Side-chain swaps in a nanobody designed against phosphopantetheine adenylyltransferase

A phenylalanine lies at the end of a helix in the C-terminal part of phosphopantetheine adenylyltransferase from a Clostridiaceae bacterium, an enzyme of coenzyme A biosynthesis. This protein was the target for a nanobody of 124 residues, which was altered by one or a few swaps at a time. All structures were computer models, and every effect on binding was predicted from them rather than measured.

The target sequence was: MDRLVYSGTFDPFTNGHLDIALRAAKLCSELIILVLNNADKKSLFSFPERLDMIREIVAEQDNIRVDSWPGLLVDYCEKNKVTAIVRGLRSESDFHYERIMAVNNQKMLPECETIFMTASPEYSYISSTMVRTVASFGGNIDHLVPARIASIVADKMKEC

The starting nanobody was: QVQLQESGGGLVQTGGSLRLSCKASGRTDSIGPQAWSRQAPGKQREFVASINVEDGGEYYSGSVKGRFTVSRDNAKETVYLQMNDLKPEDSAVYYCAASVEFPPDDPKKLKPYWGRGTQVTVSS

Predicted structure:
Amino acid sequence: MDRLVYSGTFDPFTNGHLDIALRAAKLCSELIILVLNNADKKSLFSFPERLDMIREIVAEQDNIRVDSWPGLLVDYCEKNKVTAIVRGLRSESDFHYERIMAVNNQKMLPECETIFMTASPEYSYISSTMVRTVASFGGNIDHLVPARIASIVADKMKEC
Amino acid sequence: QVQLQESGGGLVQTGGSLRLSCKASGRTDSIGPQAWSRQAPGKQREFVASINVEDGGEYYSGSVKGRFTVSRDNAKETVYLQMNDLKPEDSAVYYCAASVEFPPDDPKKLKPYWGRGTQVTVSS
């Protein structure tokens, strides 16, 4: 029927990301969680590490698939016949950035829409940056990321 | 370069209150999440609380939730830690930290800057 993509760097995947993914999966026949590579920036976790973690998190969801793409998001969407891109919004500053990206994507692939989903209130403070920050300060991240990856993330940040 | 200066520490009796301040200076326009940690003698540094500069999101360790409040005055470039109902186990050197935040996925966000610390002593 319809295929949605939820894209991001997910470094790491958080409870905020999971909330959006599960809600988006209810709106479509198949949701693709798409891990994008940011070639200009270093990441905490490698591409394979991020894929493995997300697959573990969503393993029980029949209509969610996890994939990666080194190129343009719109090329993936065209190749895979994606009907819309899902983006999460936590704040007004997110909307400014995401609107610009949505306009550019629409110019390149007019038949693929962008759908914005607001973060649930209990998750609106969570970002990958917050997770990395709390973990780097030695904080407990169990409430910020899915349980299956909490120890992996904490162990990664302890390397000194 | 960001410099952090903590103040407000001191001696207080059990059940008392203290308010710590962390003044940031230097290139403060790129500061993102800020945090408080503490270290008691012979123990590892322990996370206390953090605040996200953009949306004011707060996060607390279980040991202080309900008793401590983190807040930020953006105009003064100052983060506060209000500590209520203090207990002897809260005695420690309290450190302020800040991460430099850039639009998205900047690796520099992985390196916090720390202050020198301020001593809090809670007597029984």

Residues are numbered sequentially along each chain, not by an antibody scheme. Each variant was built on, and compared with, the best design up to that point, called the parent sequence. At the outset, the nanobody could not be placed on the target with confidence.

In terms of predicted binding, Lys108Leu made the nanobody inferior to the parent sequence. The swap replaced a flexible, positively charged side chain in CDR3 with a hydrophobic one. Neither version adopted a reliable pose, so no contact could account for the difference, and lysine was retained.

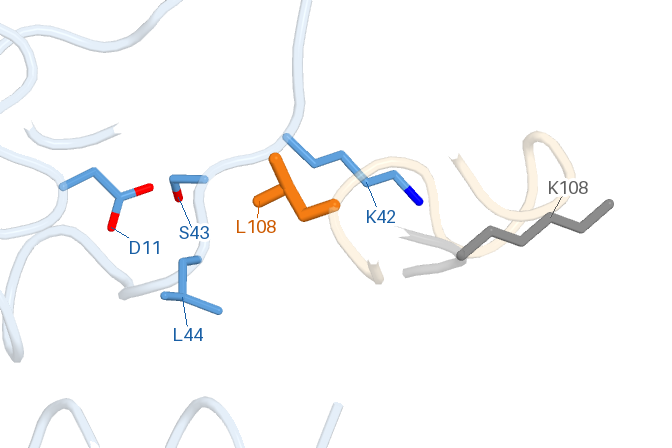
Lys108Leu near target Asp11, Lys42, Ser43 and Leu44, with the parent laid onto the variant's pose, the old side chain in gray, the new one in orange and target residues in blue. Dashes in these pictures mark polar contacts in a single prediction; a bond that most other predictions lack is treated as absent in the text.

With Pro104Asp in place, the modelled binder appeared to underperform the parent sequence. Aspartate adds a negative charge and frees a backbone that proline restrains. Whether either mattered in this part of CDR3 was unclear, because the docking remained uncertain, and the swap was dropped.

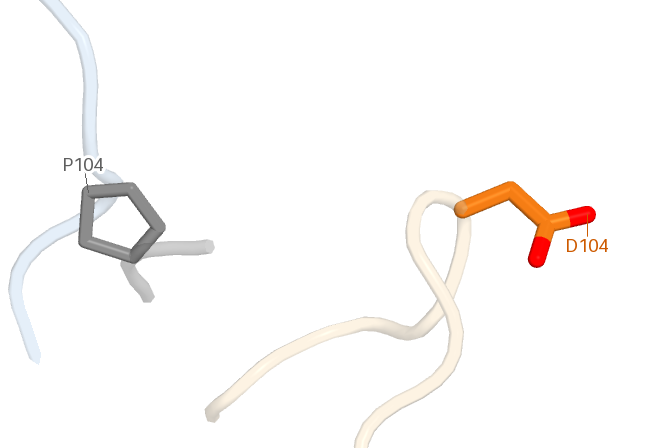
Pro104Asp, with the parent laid onto the variant's pose and no target residue near enough to be drawn.

The swap Tyr59Leu was made in CDR2, and the predicted outcome for binding was a decline. Leucine preserved hydrophobic character but gave up the aromatic ring and its hydroxyl group. Without a dependable pose on either side, the loss could not be traced to any target residue. Tyrosine stayed.

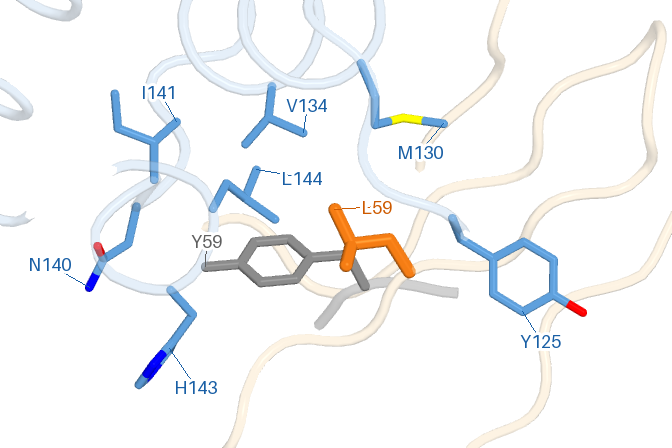
Tyr59Leu among target residues including Tyr125, Met130, Val134 and Leu144.

In simulations of the complex, the Pro33Ala variant was predicted to bind more favorably than the parent sequence. The nanobody now took up a well-defined position, with Ala33 of CDR1 resting against Thr133 on the target helix. A methyl group may have fitted this spot better than the proline ring, or removing the ring may have let the CDR1 backbone adjust. This variant became the parent sequence.

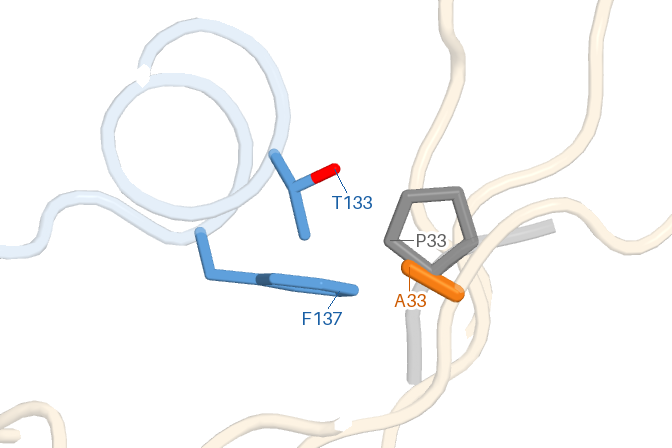
Pro33Ala beside target Thr133 and Phe137, with the parent laid onto the variant's pose.

When Lys108Leu was tried on this new background, predicted binding got much worse. The binder's Lys108 had only grazed target Ser43, Leu44 and Cys160, yet with leucine the complex lost its defined arrangement. Such slight contacts did not explain so large an effect. The swap was discarded.

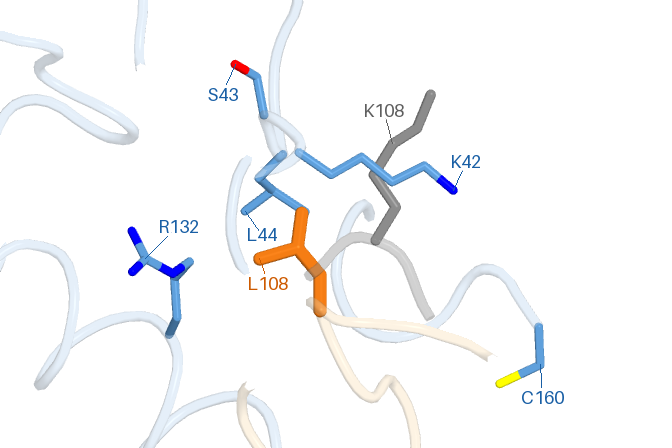
Lys108Leu with target Lys42, Ser43, Leu44, Arg132 and Cys160.

As far as modelled binding was concerned, Pro103Asp left the nanobody inferior to the parent sequence. Pro103 in CDR3 had made no lasting contact, whereas the aspartate and its neighbor Pro104 both lay against target Lys42. Although an acid now sat beside a base, no salt bridge was seen. The added contact may have been outweighed by the loss of proline's restraint on the loop, and Pro103 was kept.

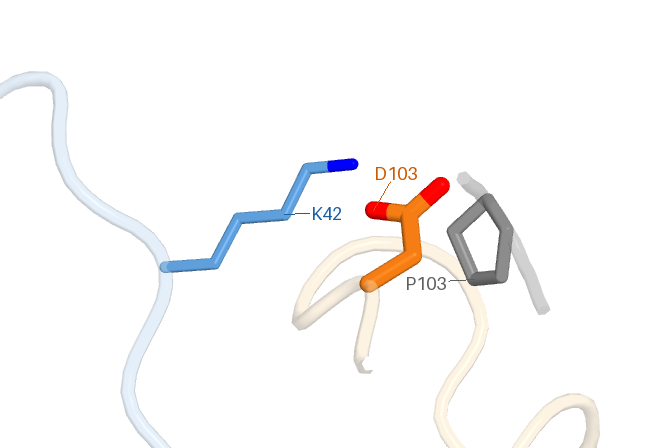
Pro103Asp beside target Lys42, with the parent laid onto the variant's pose.

With Asn52Ile + Val100Ile + Leu110Pro in place, the binder was predicted to outbind the parent sequence. In CDR2, Asn52 had merely brushed target Thr129 and Thr133, while isoleucine packed against both and against Met130. In CDR3, position 100 made no stable contact before or after, and proline at 110 gave up the leucine's contact with target Met157. A branched hydrocarbon suits threonine methyl groups and methionine, making Ile52 a plausible contributor, although its effect was not isolated. All three swaps were carried forward.

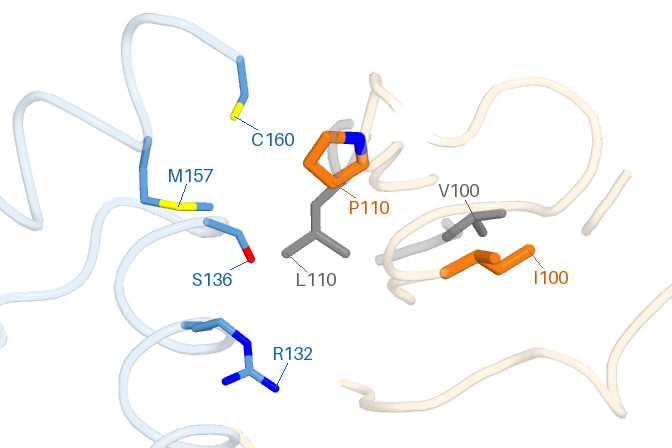
Leu110Pro and Val100Ile with target Arg132, Ser136, Met157 and Cys160.

The swaps Ile52Leu + Gly57Tyr + Phe102Leu were made together, and the computed outcome was a steep decline in binding. The binder's Leu52 held on to target Met130 and Thr133 but lost Thr129, while Tyr57 in CDR2 exchanged glycine's faint contact with Met130 for packing against target Tyr125. In CDR3, leucine failed to reproduce the contacts of Phe102 with target Lys42 and Ser43. The binder's Glu101 also lost its salt bridge to target Arg132, although its Lys109 reached target Cys160. The new contacts apparently did not repay the losses, but no single swap could be blamed. None was kept.

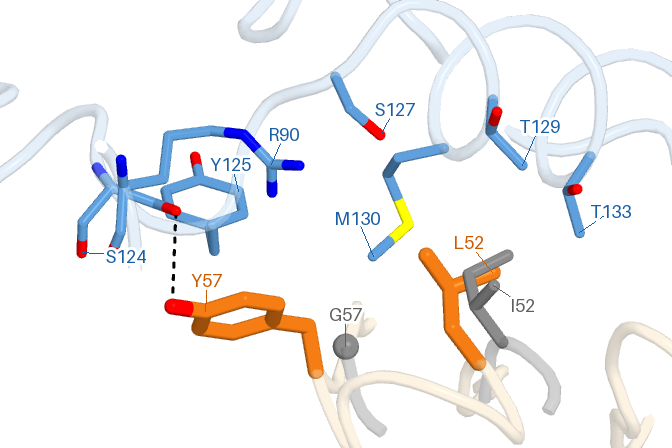
Ile52Leu and Gly57Tyr near target residues including Tyr125, Thr129, Met130 and Thr133.

In the simulated complex, the Ser50Arg + Ile52Pro + Ser99Asn variant was predicted to bind less favorably than the parent sequence. Where Ser50 of CDR2 had only skimmed the helix, arginine lay across target Met130, Val134 and Phe137 and formed a hydrogen bond to Thr133. Asn99 in CDR3 stayed against Phe137 and added a hydrogen bond to target Ser136, while Phe137 gained the binder's Ala33 as a partner and lost its Trp114. Pro52, however, made none of the isoleucine's contacts. Hydrogen bonds carry a cost in displaced water and may have been poor compensation for that packing. The set was rejected.

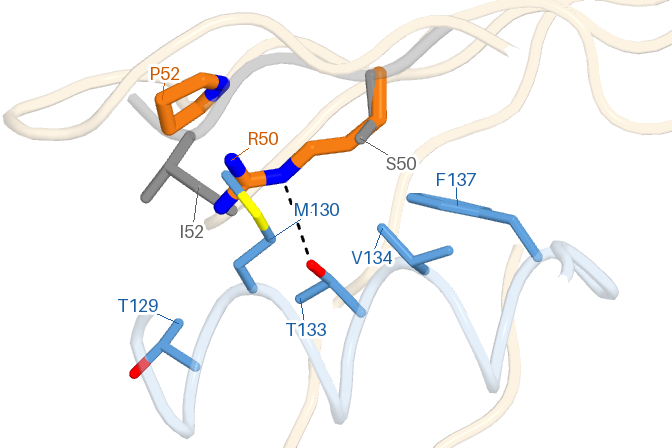
Ser50Arg and Ile52Pro with target Thr129, Met130, Thr133, Val134 and Phe137.

When it came to Ala33Leu, predicted binding became far worse. The binder's alanine had sat directly against target Thr133, and with leucine the nanobody could no longer be placed reliably. Taken with the earlier proline, this suggested that CDR1 approached the helix closely enough to leave room only for a small side chain. Alanine remained.

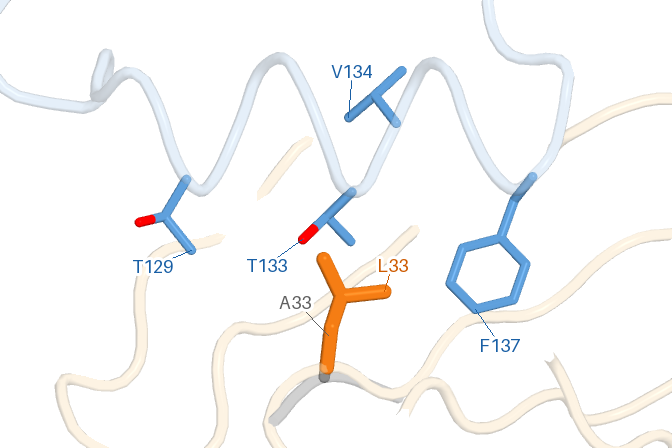
Ala33Leu, laid onto the parent's pose, with target Thr129, Thr133, Val134 and Phe137.

In terms of expected binding, Ser50Gly made the nanobody inferior to the parent sequence. The serine's light contacts with target Met130, Thr133 and Val134 disappeared, and the binder's framework residue Phe47 came away from Val134. Serine may have filled a small space or steadied its strand, since glycine tends to loosen a β-strand. It was retained.

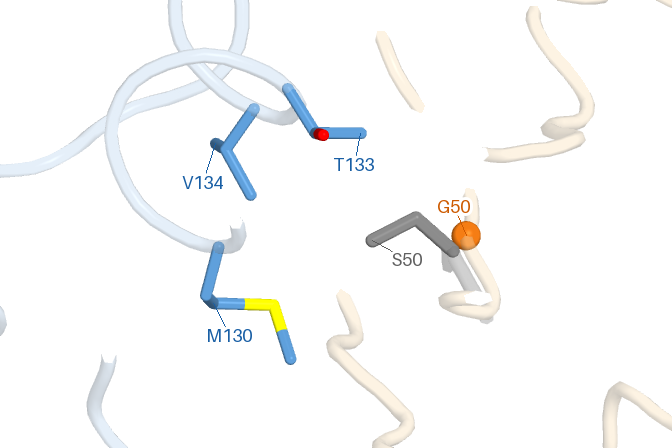
Ser50Gly beside target Met130, Thr133 and Val134.

With Ser99Leu in place, the modelled nanobody appeared to outbind the parent sequence. Serine at this CDR3 position had contacted only target Phe137, whereas leucine extended over Thr133 and Ser136 as well. The binder's Phe47 lost touch with Phe137 in the process. The larger nonpolar side chain probably covered this face of the helix more completely, and the variant became the parent sequence.

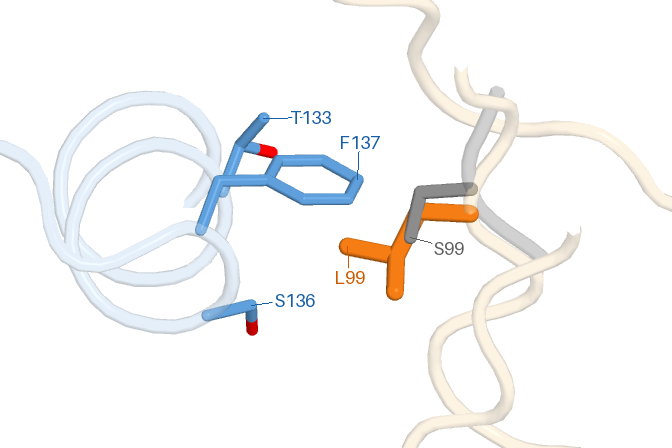
Ser99Leu with target Thr133, Ser136 and Phe137.

The binder was given Gly57Asp + Lys108Leu + Pro112Val, and the predicted outcome was an improvement. Val112 in CDR3 kept the proline's contact with target Phe137 and added Ser136. Asp57, like glycine, hardly reached target Met130. Leu108 gave up the hydrogen bond that lysine by then made to the backbone of target Ser43, and only brushed Ser43 and Leu44. Packing also rearranged, as the binder's Ala33, Phe47 and Ser50 closed onto Phe137, its Trp114 withdrew from that ring, and its Leu99 left target Thr133.

Better enclosure of Phe137 was a reasonable explanation, though the credit could not be divided among the swaps. Lys108Leu had twice been unfavorable alone, so it may have been offset by its companions or tolerated on this background. All three entered the parent sequence.

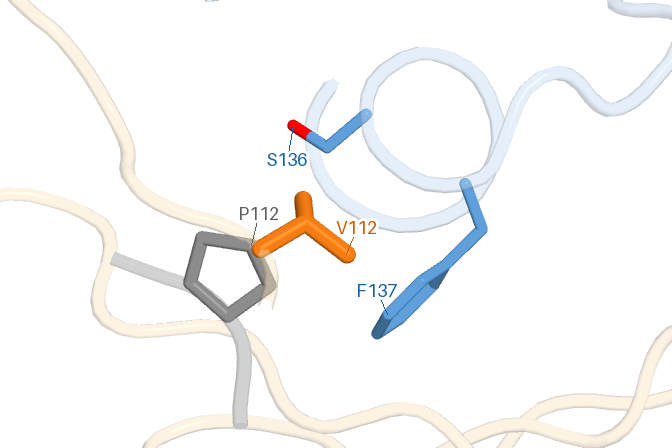
Pro112Val beside target Ser136 and Phe137.

In simulations, the Tyr59His + Glu101Gly + Phe102Trp variant was predicted to bind far less favorably than the parent sequence. The binder's Tyr59 had spanned target Tyr125, Met130, Val134 and Leu144, and the smaller histidine no longer reached Tyr125. Glycine at 101 abolished the salt bridge to target Arg132, and Trp102 lay against that arginine instead of target Lys42 and Ser43. Elsewhere, the binder's Ala33, Ile52 and Pro110 parted from target Thr133, Met130 and Leu44, respectively. The disruption was too widespread to assign to one swap, and the variant was set aside.

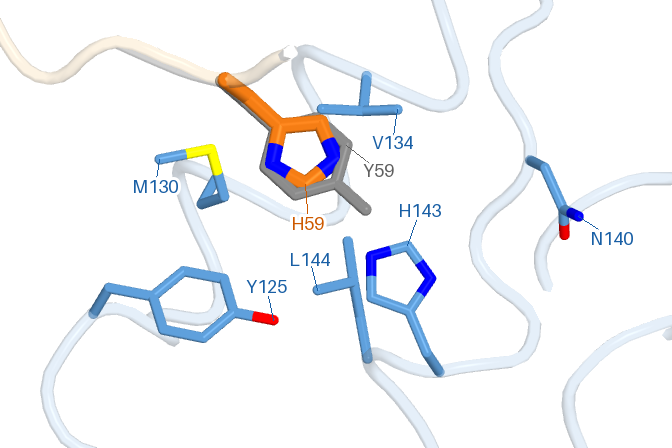
Tyr59His among target residues including Tyr125, Met130, Val134 and Leu144.

As for Leu99Ile + Glu101Trp + Phe102Tyr, computed binding got much worse. Of these CDR3 residues, Ile99 kept target Phe137 but lost Ser136, Trp101 lay against target Arg132 and Thr133 without pairing the charge, and Tyr102 kept target Lys42 but lost Ser43. The nanobody shifted as a whole, with its Ala33 and Ser50 leaving Phe137 and its Val112 leaving Ser136. Both the missing salt bridge and the altered side-chain shapes may have contributed. The parent sequence stood.

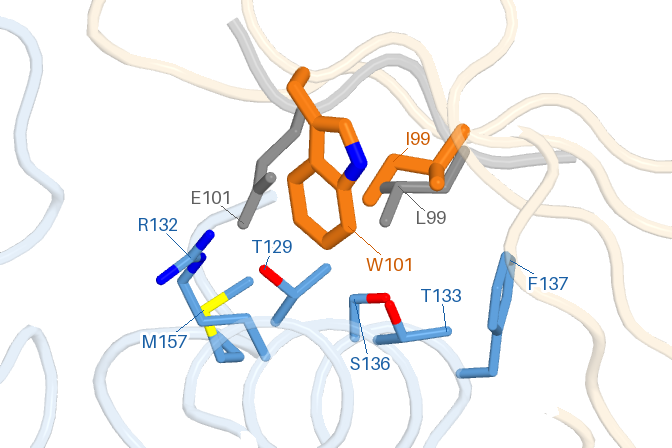
Leu99Ile and Glu101Trp near target residues including Arg132, Thr133, Ser136 and Phe137.

Judged by predicted binding, Tyr59Arg + Phe102Gln + Pro110Glu made the nanobody greatly inferior to the parent sequence. The binder's Tyr59 had covered the hydrophobic patch around target Met130, Phe102 had rested on target Lys42 and Ser43, and Pro110 had by now settled against target Leu44 and Cys160. With charged or polar residues at all three positions, no trustworthy pose remained. Removing so much nonpolar packing at once was the likely cause, and the swaps were not adopted.

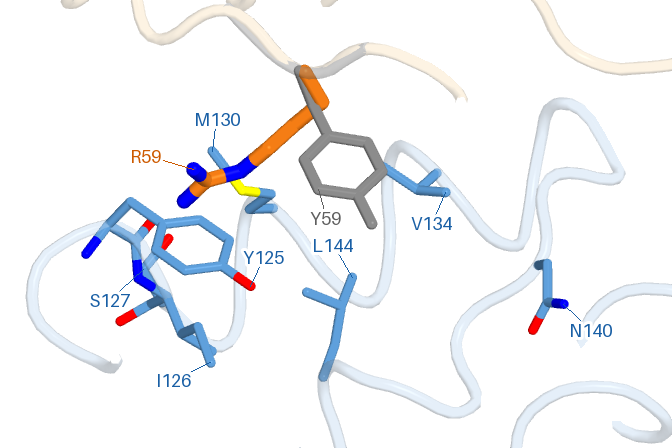
Tyr59Arg, laid onto the parent's pose, near target residues including Tyr125, Met130, Val134 and Leu144.

With Gln34Glu in place, the modelled binder appeared roughly to match the parent sequence. Both side chains at this CDR1 position made only glancing contact with target Phe137. They are nearly identical in shape, and the added charge seemed to matter little. Glutamine was kept.

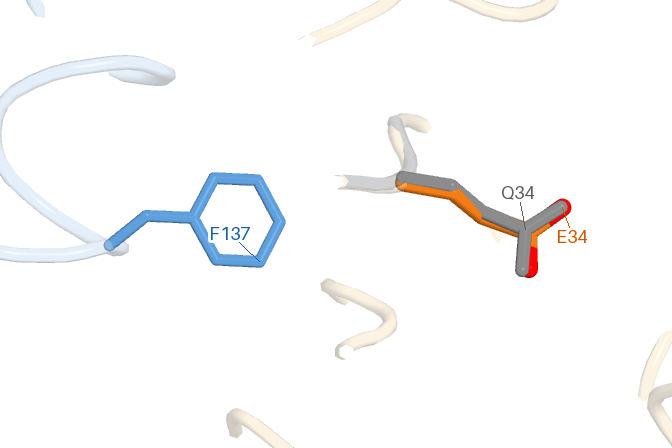
Gln34Glu beside target Phe137.

The single swap Glu101Phe was made, and the predicted outcome for binding was a decline. The binder's glutamate had lain along target Arg132 and formed a salt bridge with it, whereas phenylalanine contacted target Thr129 instead. The binder's Leu99 regained target Thr133, but its Ala33 lost Phe137. In agreement with the combined variants carrying glycine or tryptophan here, this suggested that charge pairing was worth more than extra hydrophobic bulk. Glutamate was retained.

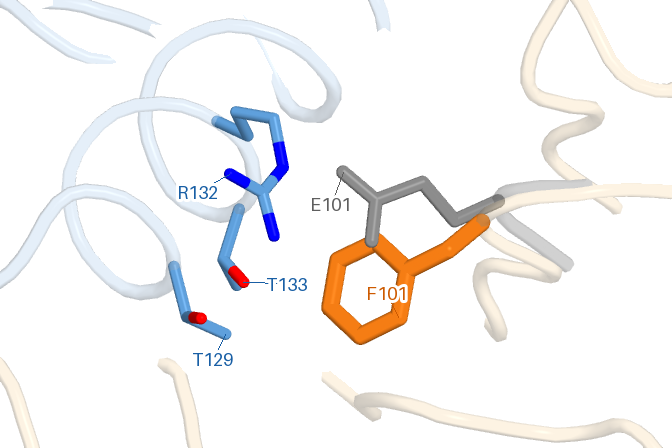
Glu101Phe with target Thr129, Arg132 and Thr133.

The best design overall carried Pro33Ala + Asn52Ile + Gly57Asp + Ser99Leu + Val100Ile + Lys108Leu + Leu110Pro + Pro112Val. It was predicted to bind far better than the starting nanobody, and its interface was modelled with confidence.

Its sequence was: QVQLQESGGGLVQTGGSLRLSCKASGRTDSIGAQAWSRQAPGKQREFVASIIVEDGDEYYSGSVKGRFTVSRDNAKETVYLQMNDLKPEDSAVYYCAALIEFPPDDPLKPKVYWGRGTQVTVSS

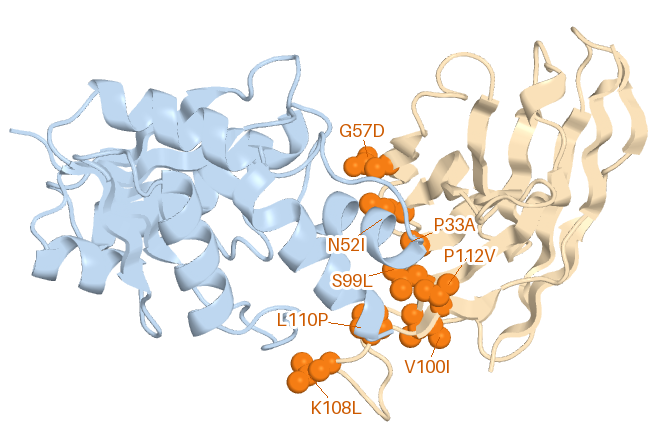
The whole final complex, with the target in pale blue, the binder in pale orange and side chains that differ from the start as orange spheres.

Taken together, the predictions favored a binder that surrounded target Phe137 with mostly small or nonpolar side chains. Ala33, Ala35, Phe47, Ser50, Ala97, Leu99 and Val112 of the nanobody formed this enclosure, and single swaps directly supported alanine at 33, serine at 50 and leucine at 99. Farther along the helix, the favored design set the branched Ile52 against target Thr129, Met130 and Thr133, and the broad ring of Tyr59 across target Tyr125, Met130, Val134 and Leu144. From CDR3, the acidic Glu101 paired with target Arg132, the aromatic Phe102 covered target Lys42 and Ser43, and Pro110 met target Leu44 and Cys160. The preferences at binder positions 52, 102, 110 and 112 were less certain, since they rested on combined swaps.

The predictions argued against proline or a bulky residue at binder position 33, glycine at 50, aspartate in place of the prolines at 103 and 104, and loss of the acid at 101. They also disfavored leucine at 108 as a lone swap and the joint replacement of Tyr59, Phe102 and Pro110 with polar residues. Several variants gained contacts and still fared worse, so what the models favored was a close fit around target Phe137 that left the neighboring hydrophobic packing and the Arg132 salt bridge intact.